Side-chain replacements in a nanobody designed against a histidine triad protein

A loop histidine, lying just ahead of the motif that gives the family its name, was the landmark of the site on the target, a histidine triad protein from the Parcubacteria group. The binder was a 116-residue nanobody. All structures and binding effects reported here were computed, and none was measured.

Target sequence: MCIFCSIASGETPAHRLYEDEKTLAFLEIDPSSPGHTMVIPQKHVEDFMDLDGNLMSAVMETVQKVAGMIEKGLGADNFTIGVNSGKIVGRHVEHVHVHIIPRFPDDGGHYIQGVVKRPVQDTLEEIREKITKHGN

Starting design: QVQLQESGGGLVQAGGSLRLSCVASGRNSRLKLVVWFRQAPGKERKFVAAILGDLIKYAESVKGRFTISRDNAKNTVHLQMNSLKPEDTAVYYCHSAFSGSGEQYWGKGTQVTVSS

Co-folded model of the target and the binder:
């Protein structure tokens, strides 16, 4: 059973901010900052890599709309917006969810690129070649 | 890291009452969203009731008979079950999600048996 599907169907309660036919936005129950929000497709899609283009567009349009609502309601106009994709990155619900995390001066937060520190031994050209040699 | 423990199950005659409890322990285990499910033998788990702050929801089959509540001081959620019927016989599970990643935990379950 997927808890986000249960929220989408209304079986599990959530503090909803916006919904339409394809998407739903609701408050994170253990927020990193005031207004920390999840945006999900209504239907079950397990990973970011599985979204079709129309649904991806709908989700990201909702992200923009909800960020605007947060700005208007809380006065927050800076955000970290992101998606964890894959099995090892700490996502415990296999239903696509985009985080909207409002940012504030002195909030103690970091840049997205500061999440990971893995030494890179190859040159940039070697890495580029490995990535592009199998096509795009 | 988080542990959920159900208690309060048992055998009761139809029309009787039981009070189930779900207690969370461990670091960062403060209950926020709690959902009760039940599973009768050979059946799928079914939604019973949920609580998230002031938001409360019940399955239609238990509305008016069951009451869910939270005791923040004891980090406990209760399910008061009144006017019990034989069809309420099941293993009752509490379920909770913590953190923004949606880490999910299940209790081991507590048996409720309602005799006619």
């Amino acid at each position: 059973m997927c808890i986000f599907c249960s929220i989408a169907s209304g079986e599990t309660p959530a503090h909803r901010l916006y919904e339409d036919e394809k998407t739903l936005a609701f408050l994170e129950i253990d927020p990193s900052s005031p207004g920390h929000t999840m945006v999900i497709p209504q239907k079950h899609v397990e990973d970011f890599m599985d979204l079709d283009g129309n649904l991806m567009s709908a989700v990201m349009e909702t992200v923009q709309k909800v960020a605007g609502m947060i700005e208007k309601g809380l006065g927050a106009d800076n955000f970290t917006i992101g998606v964890n994709s894959g099995k090892i990155v700490g996502r415990h619900v296999e239903h696509v969810h985009v985080h909207i995390i409002p940012r504030f001066p002195d909030d103690g937060g970091h840049y997205i690129q500061g999440v990971v520190k893995r030494p890179v031994q190859d040159t940039l050209e070697e890495i580029r070649e490995k990535i592009t040699k199998h096509g795009n | 890291q988080v542990q959920l423990q159900e208690s309060g199950g048992g055998l009761v005659q139809a029309g009787g009452s039981l009070r189930l409890s779900c207690v969370a322990s461990g670091r960062n285990s403060r209950l926020k969203l709690v959902v009760w499910f039940r599973q009768a033998p050979g059946k799928e788990r079914k939604f019973v009731a949920a609580i998230l702050g002031d938001l409360i929801k019940y399955a239609e089959s238990v509305k008016g008979r069951f009451t869910i509540s939270r005791d923040n001081a004891k980090n406990t959620v209760h399910l008061q079950m009144n006017s019990l019927k034989p069809e309420d016989t099941a293993v009752y599970y509490c379920h909770s999600a913590f953190s923004g990643s949606g880490e999910q935990y299940w209790g081991k379950g507590t048996q409720v048996t309602v005799s006619s």

Residues were numbered sequentially along each chain, without an antibody numbering scheme. In the starting model, the binder's CDR1 and CDR2 loops lay against target P13 and I29, while CDR3 reached target E28 and the loop histidine, H92.

Trial 1 combined binder replacements L33Y, L55V and G102L. L33 in CDR1 had rested on target I3, T12 and P13, L55 in CDR2 had covered target P13, A14 and H15, and G102 in CDR3 had grazed target H92 and V93. With these replacements, the predicted hold on the target loosened. The variant could not be placed reliably, and no single replacement could be blamed.

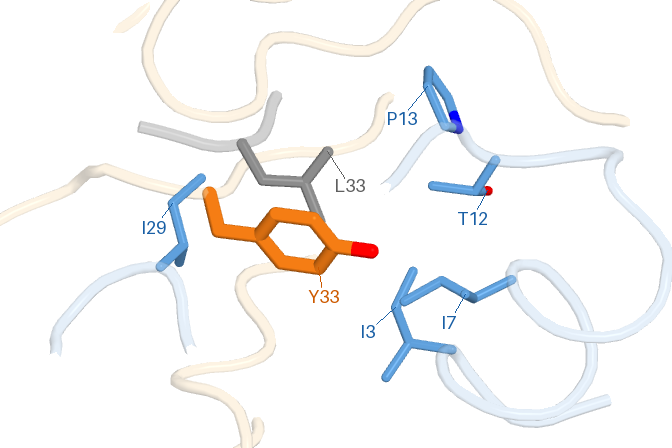
L33Y beside target I3, T12 and P13, with the old side chain in gray, the new one in orange and target residues in blue. These views use one predicted model apiece and draw its polar contacts as dashes; a bond that most other predictions lack is treated as absent in the text.

Trial 2 made L33H, K57R and S99Y. Besides the L33 contacts, these affected K57 in CDR2, which had hydrogen-bonded to the backbone of target G10, and S99 in CDR3, which had brushed target E28 and D30. Predicted affinity went down. No dependable binding geometry emerged to show why.

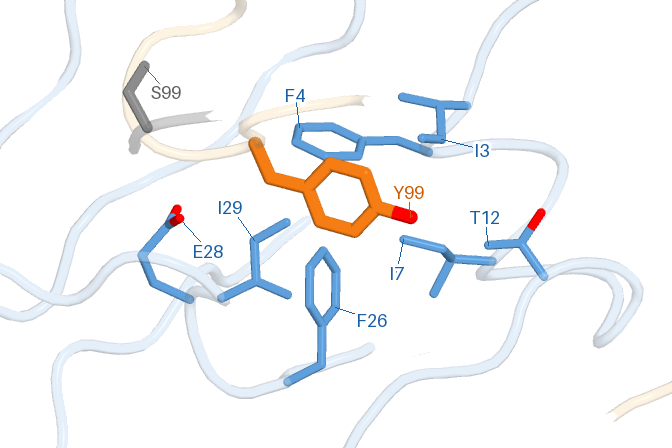
S99Y near target F26, E28 and I29, with the variant laid onto the earlier design's pose.

Trial 3 introduced G53L at a CDR2 glycine that had made no consistent target contact. The replacement appeared to impair modelled binding. The binder's placement was uncertain, so contacts offered no explanation.

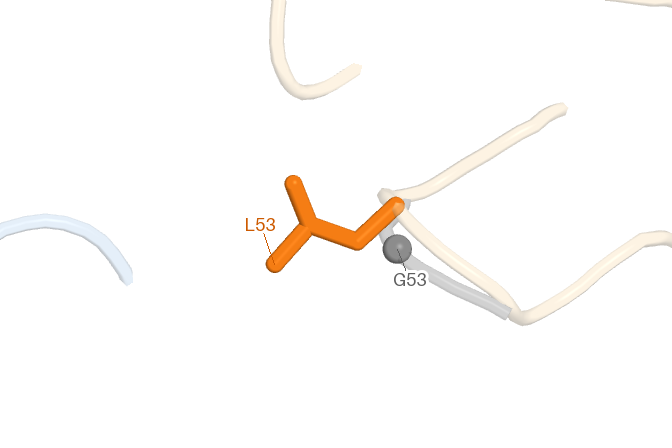
G53L, with no target residue near enough to be drawn.

Trial 4 tested L33R alone, replacing the leucine that lay against target I3, T12 and P13. This hurt predicted binding. Although the new contacts could not be established, a long, charged side chain probably suited this largely nonpolar patch poorly.

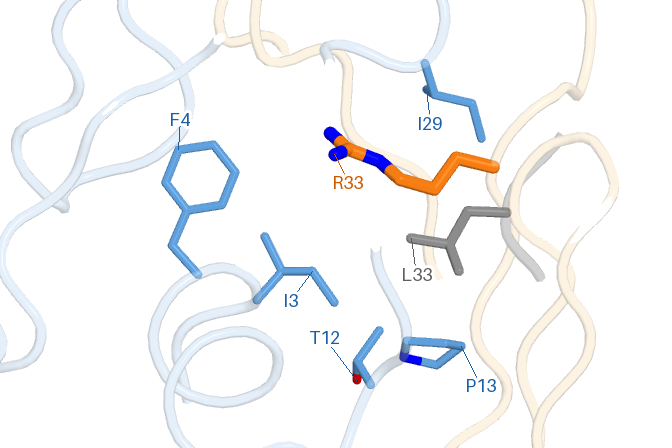
L33R beside target I3, F4, T12 and P13.

Trial 5 made L33V, shortening the side chain that met the same patch. The computed verdict was impairment, again without a trustworthy pose. Since valine is also hydrophobic, the result suggested that the reach or shape of leucine mattered as well.

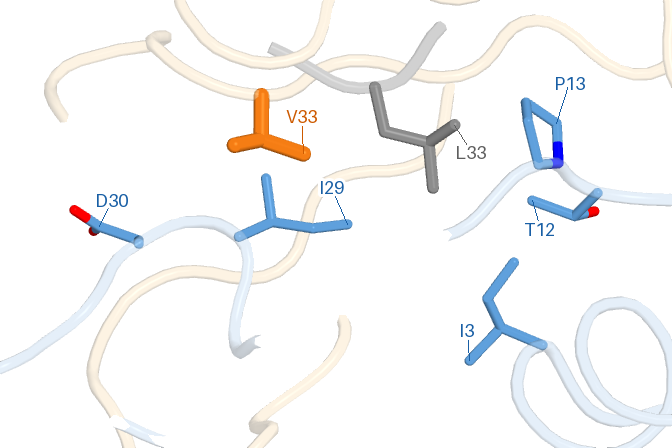
L33V beside target I3, T12, P13 and I29.

Trial 6 joined L33H, at that patch, with S99T and G102R, whose original residues had only skimmed the target near E28 and H92, respectively. The variant was predicted to bind more loosely than the best design so far, still the starting sequence. Its pose was unresolved. Loss of L33 was a plausible cause, but the CDR3 replacements could have contributed.

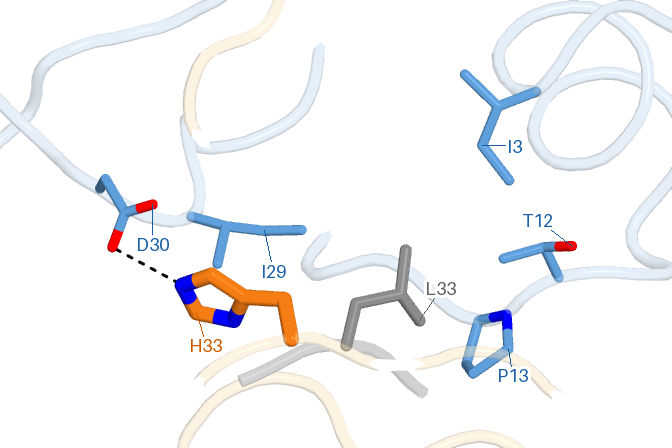
L33H beside target I3, T12, P13 and I29.

Trial 7 made S101D in CDR3, where serine had formed a backbone-to-backbone hydrogen bond with target H92. The predicted hold tightened greatly, and the replacement was carried forward. Aspartate kept that bond, lay against target M38 and H97, and hydrogen-bonded to the target's triad histidines H97 and H99. A carboxylate readily accepts hydrogen bonds from histidine, which probably outweighed repulsion from nearby target E28.

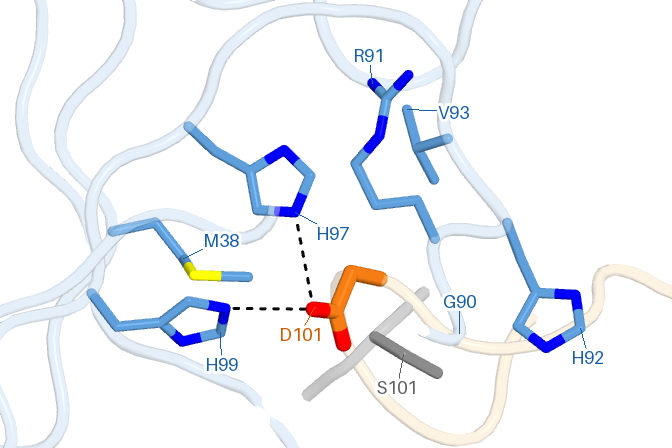
S101D among target M38, H92, H97 and H99.

Trial 8 combined L33V, D101E and G102E, altering the leucine on the nonpolar patch, the aspartate bonded to the triad and the glycine near target H92. Predicted affinity went down sharply, and the variant was dropped. No reliable pose was obtained. Glutamate may have been too long for the histidine bonds, but L33V had already been unfavorable alone, and the effects could not be separated.

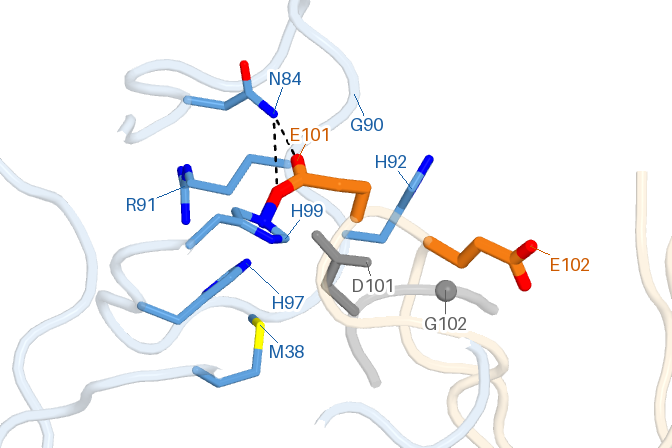
D101E and G102E near target M38, H92, H97 and H99.

Trial 9 made L55M at the leucine covering target P13, A14 and H15. It appeared to impair computed binding and was not kept. Methionine met the same residues, while binder Q104 shifted from target I3 to V93. These contacts did not clearly account for the loss.

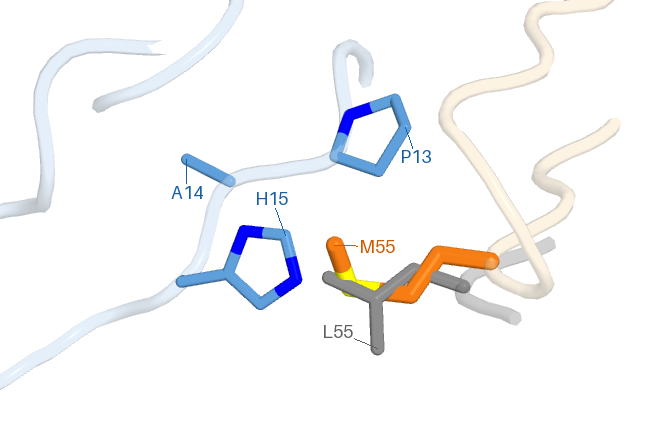
L55M against target P13, A14 and H15.

Trial 10 introduced G100L in CDR3, where glycine had offered only a backbone hydrogen bond to target E28. This helped predicted binding, and L100 joined D101 in the best design so far. Leucine retained the bond and nestled among target F4, I7, F26, E28, I29 and M38. Elsewhere, binder H95 gained contact with target I3, and binder Q104 with target V93. The likely benefit was burial of a hydrophobic surface that glycine had left uncovered.

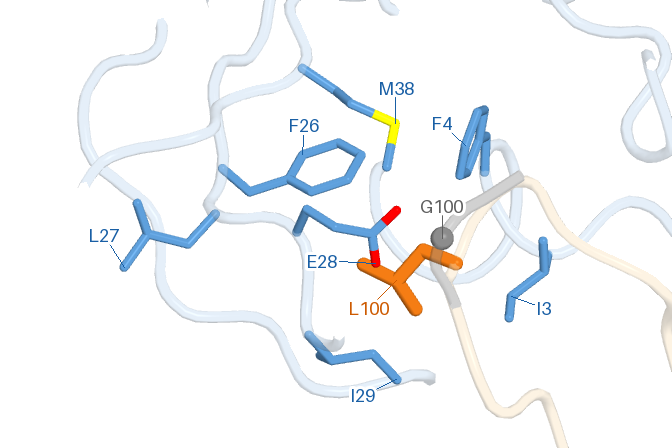
G100L among target F4, F26, E28, I29 and M38.

Trial 11 repeated L55M in this new background, where leucine still covered target P13, A14 and H15. Binding was predicted to be about on par with the best design so far, and leucine stayed. Methionine again reached the same residues, so in neither background did its more flexible chain seem to add anything.

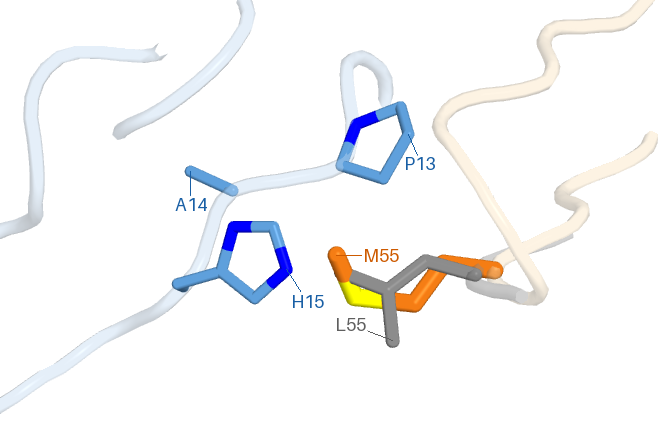
L55M beside target P13, A14 and H15.

Trial 12 combined G53L, D101S and E103P. G53 had lacked a steady partner, D101 had touched target F4 and M38 and bonded to H97 and H99, and E103 in CDR3 had leaned on target H92. With all three, the modelled hold tightened, and they were carried forward. L53 grazed target H15, S101 hydrogen-bonded to target E28 through both backbone and side chain, and P103 remained against H92. Binder K32 lost its salt bridge to target D30, and binder L33 left target T12 and P13.

The gain belonged to the combination, since G53L alone had been unfavorable and aspartate had earlier outperformed serine. With L100 present, trading charge repulsion at target E28 for hydrogen bonds may have paid off, and proline may have stiffened the loop, but neither idea was tested separately.

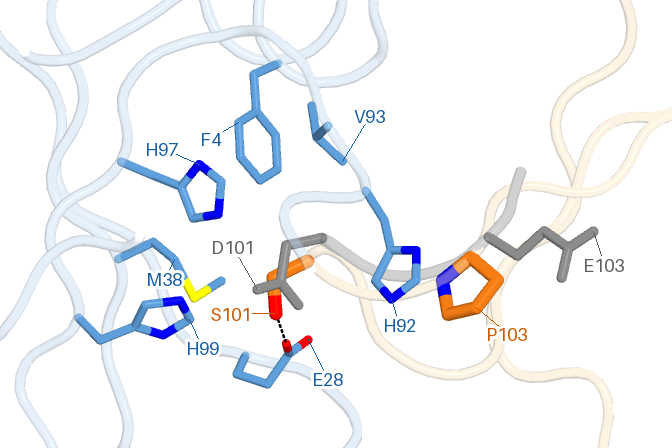
D101S and E103P near target E28, H92, H97 and H99.

Trial 13 made L52D, L53F and G102L. L52 in CDR2 had sat against target P13, H15 and I29, whereas L53 had only brushed target H15, and G102 target H92 and V93. Predicted affinity fell steeply, and none was kept. D52 made only marginal contact, F53 still grazed H15, and L102 met H92. The K32 and L33 contacts lost in trial 12 returned, but binder S101 lost its backbone bond to target E28, and binder Q104 left target V93. Exchanging a well-packed leucine for a charge was probably costly, though the other replacements may have shared the blame.

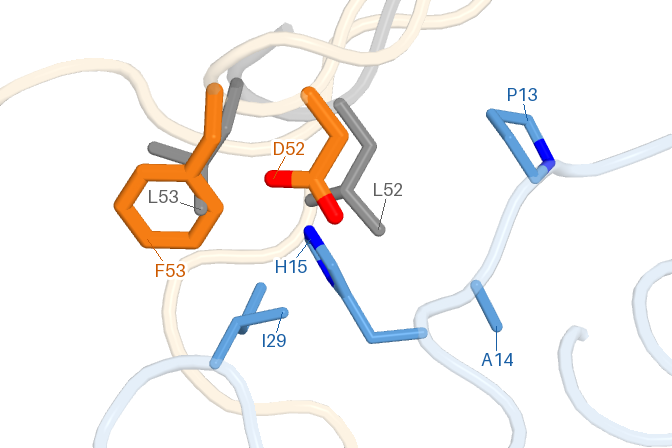
L52D and L53F beside target P13, A14, H15 and I29.

Trial 14 tested G102Y alone, at the glycine that skimmed target H92 and V93. It appeared to impair predicted binding severely and was discarded. Tyrosine engaged those residues no more closely. Binder Q104 moved from target V93 to I3, while binder L33 and L100 picked up target T12 and F4, respectively. The contacts did not explain so large a loss; the loop may have needed a backbone conformation that glycine adopts most easily.

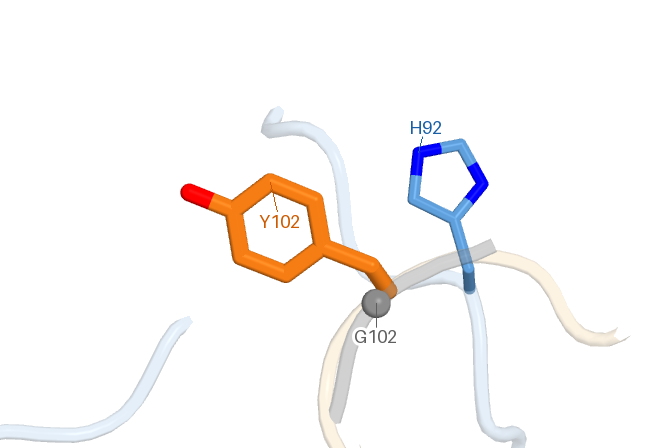
G102Y beside target H92.

Trial 15 made L31F in CDR1, where leucine had no lasting target contact. The replacement left predicted binding about the same and was not adopted. Phenylalanine also stayed clear of the target, the likely reason for its neutrality. Binder K32 regained its salt bridge to target D30, and binder L33 and K57 met target I3 and P13, respectively, without evident benefit.

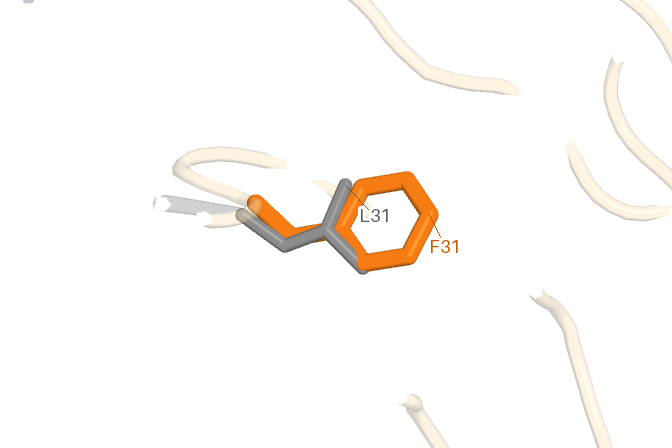
L31F, with no target residue within drawing distance.

The best design overall came from trial 12. It differed from the start by G53L, G100L and E103P, with position 101 restored to serine. It was predicted to bind far better than the starting design, and its interface was modelled with confidence.

Final design: QVQLQESGGGLVQAGGSLRLSCVASGRNSRLKLVVWFRQAPGKERKFVAAILLDLIKYAESVKGRFTISRDNAKNTVHLQMNSLKPEDTAVYYCHSAFSLSGPQYWGKGTQVTVSS

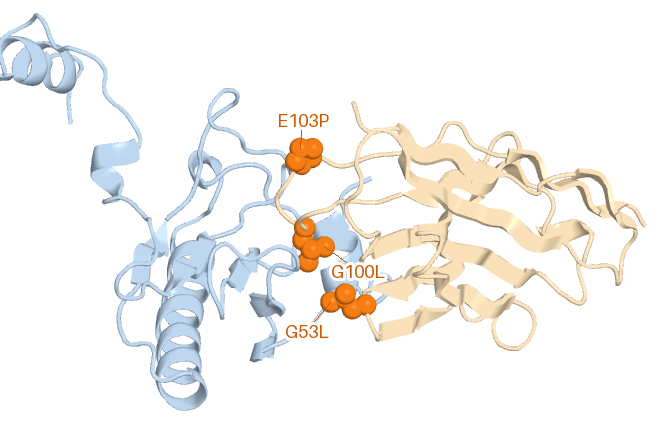
The whole final complex, with the target in pale blue, the binder in pale orange and the side chains of L53, L100 and P103 as orange spheres.

In CDR3, the predictions favored leucine at binder position 100, against the hydrophobic target residues F26, I29 and M38, followed by a short hydrogen-bonding side chain at 101. Aspartate there engaged target H97 and H99, while serine engaged target E28 in the final combination. Proline at 103, against target H92, and leucine at 53 were supported only within that combination. In CDR2, leucines at 52 and 55 covered the target from P13 to H15. Binder K32 and K57 bonded to the target backbone at I29 and G10, and framework aromatics F37, F47 and W106 covered target M1 and E11, although none of these was tested alone.

The predictions disfavored replacing binder G102, most clearly with tyrosine, and probably also placing a charge at 52. Every variant that replaced L33 fared worse, even though that leucine had no steady contact in the final model. Added bulk was most clearly favored where a hydrophobic target surface lay ready to receive it.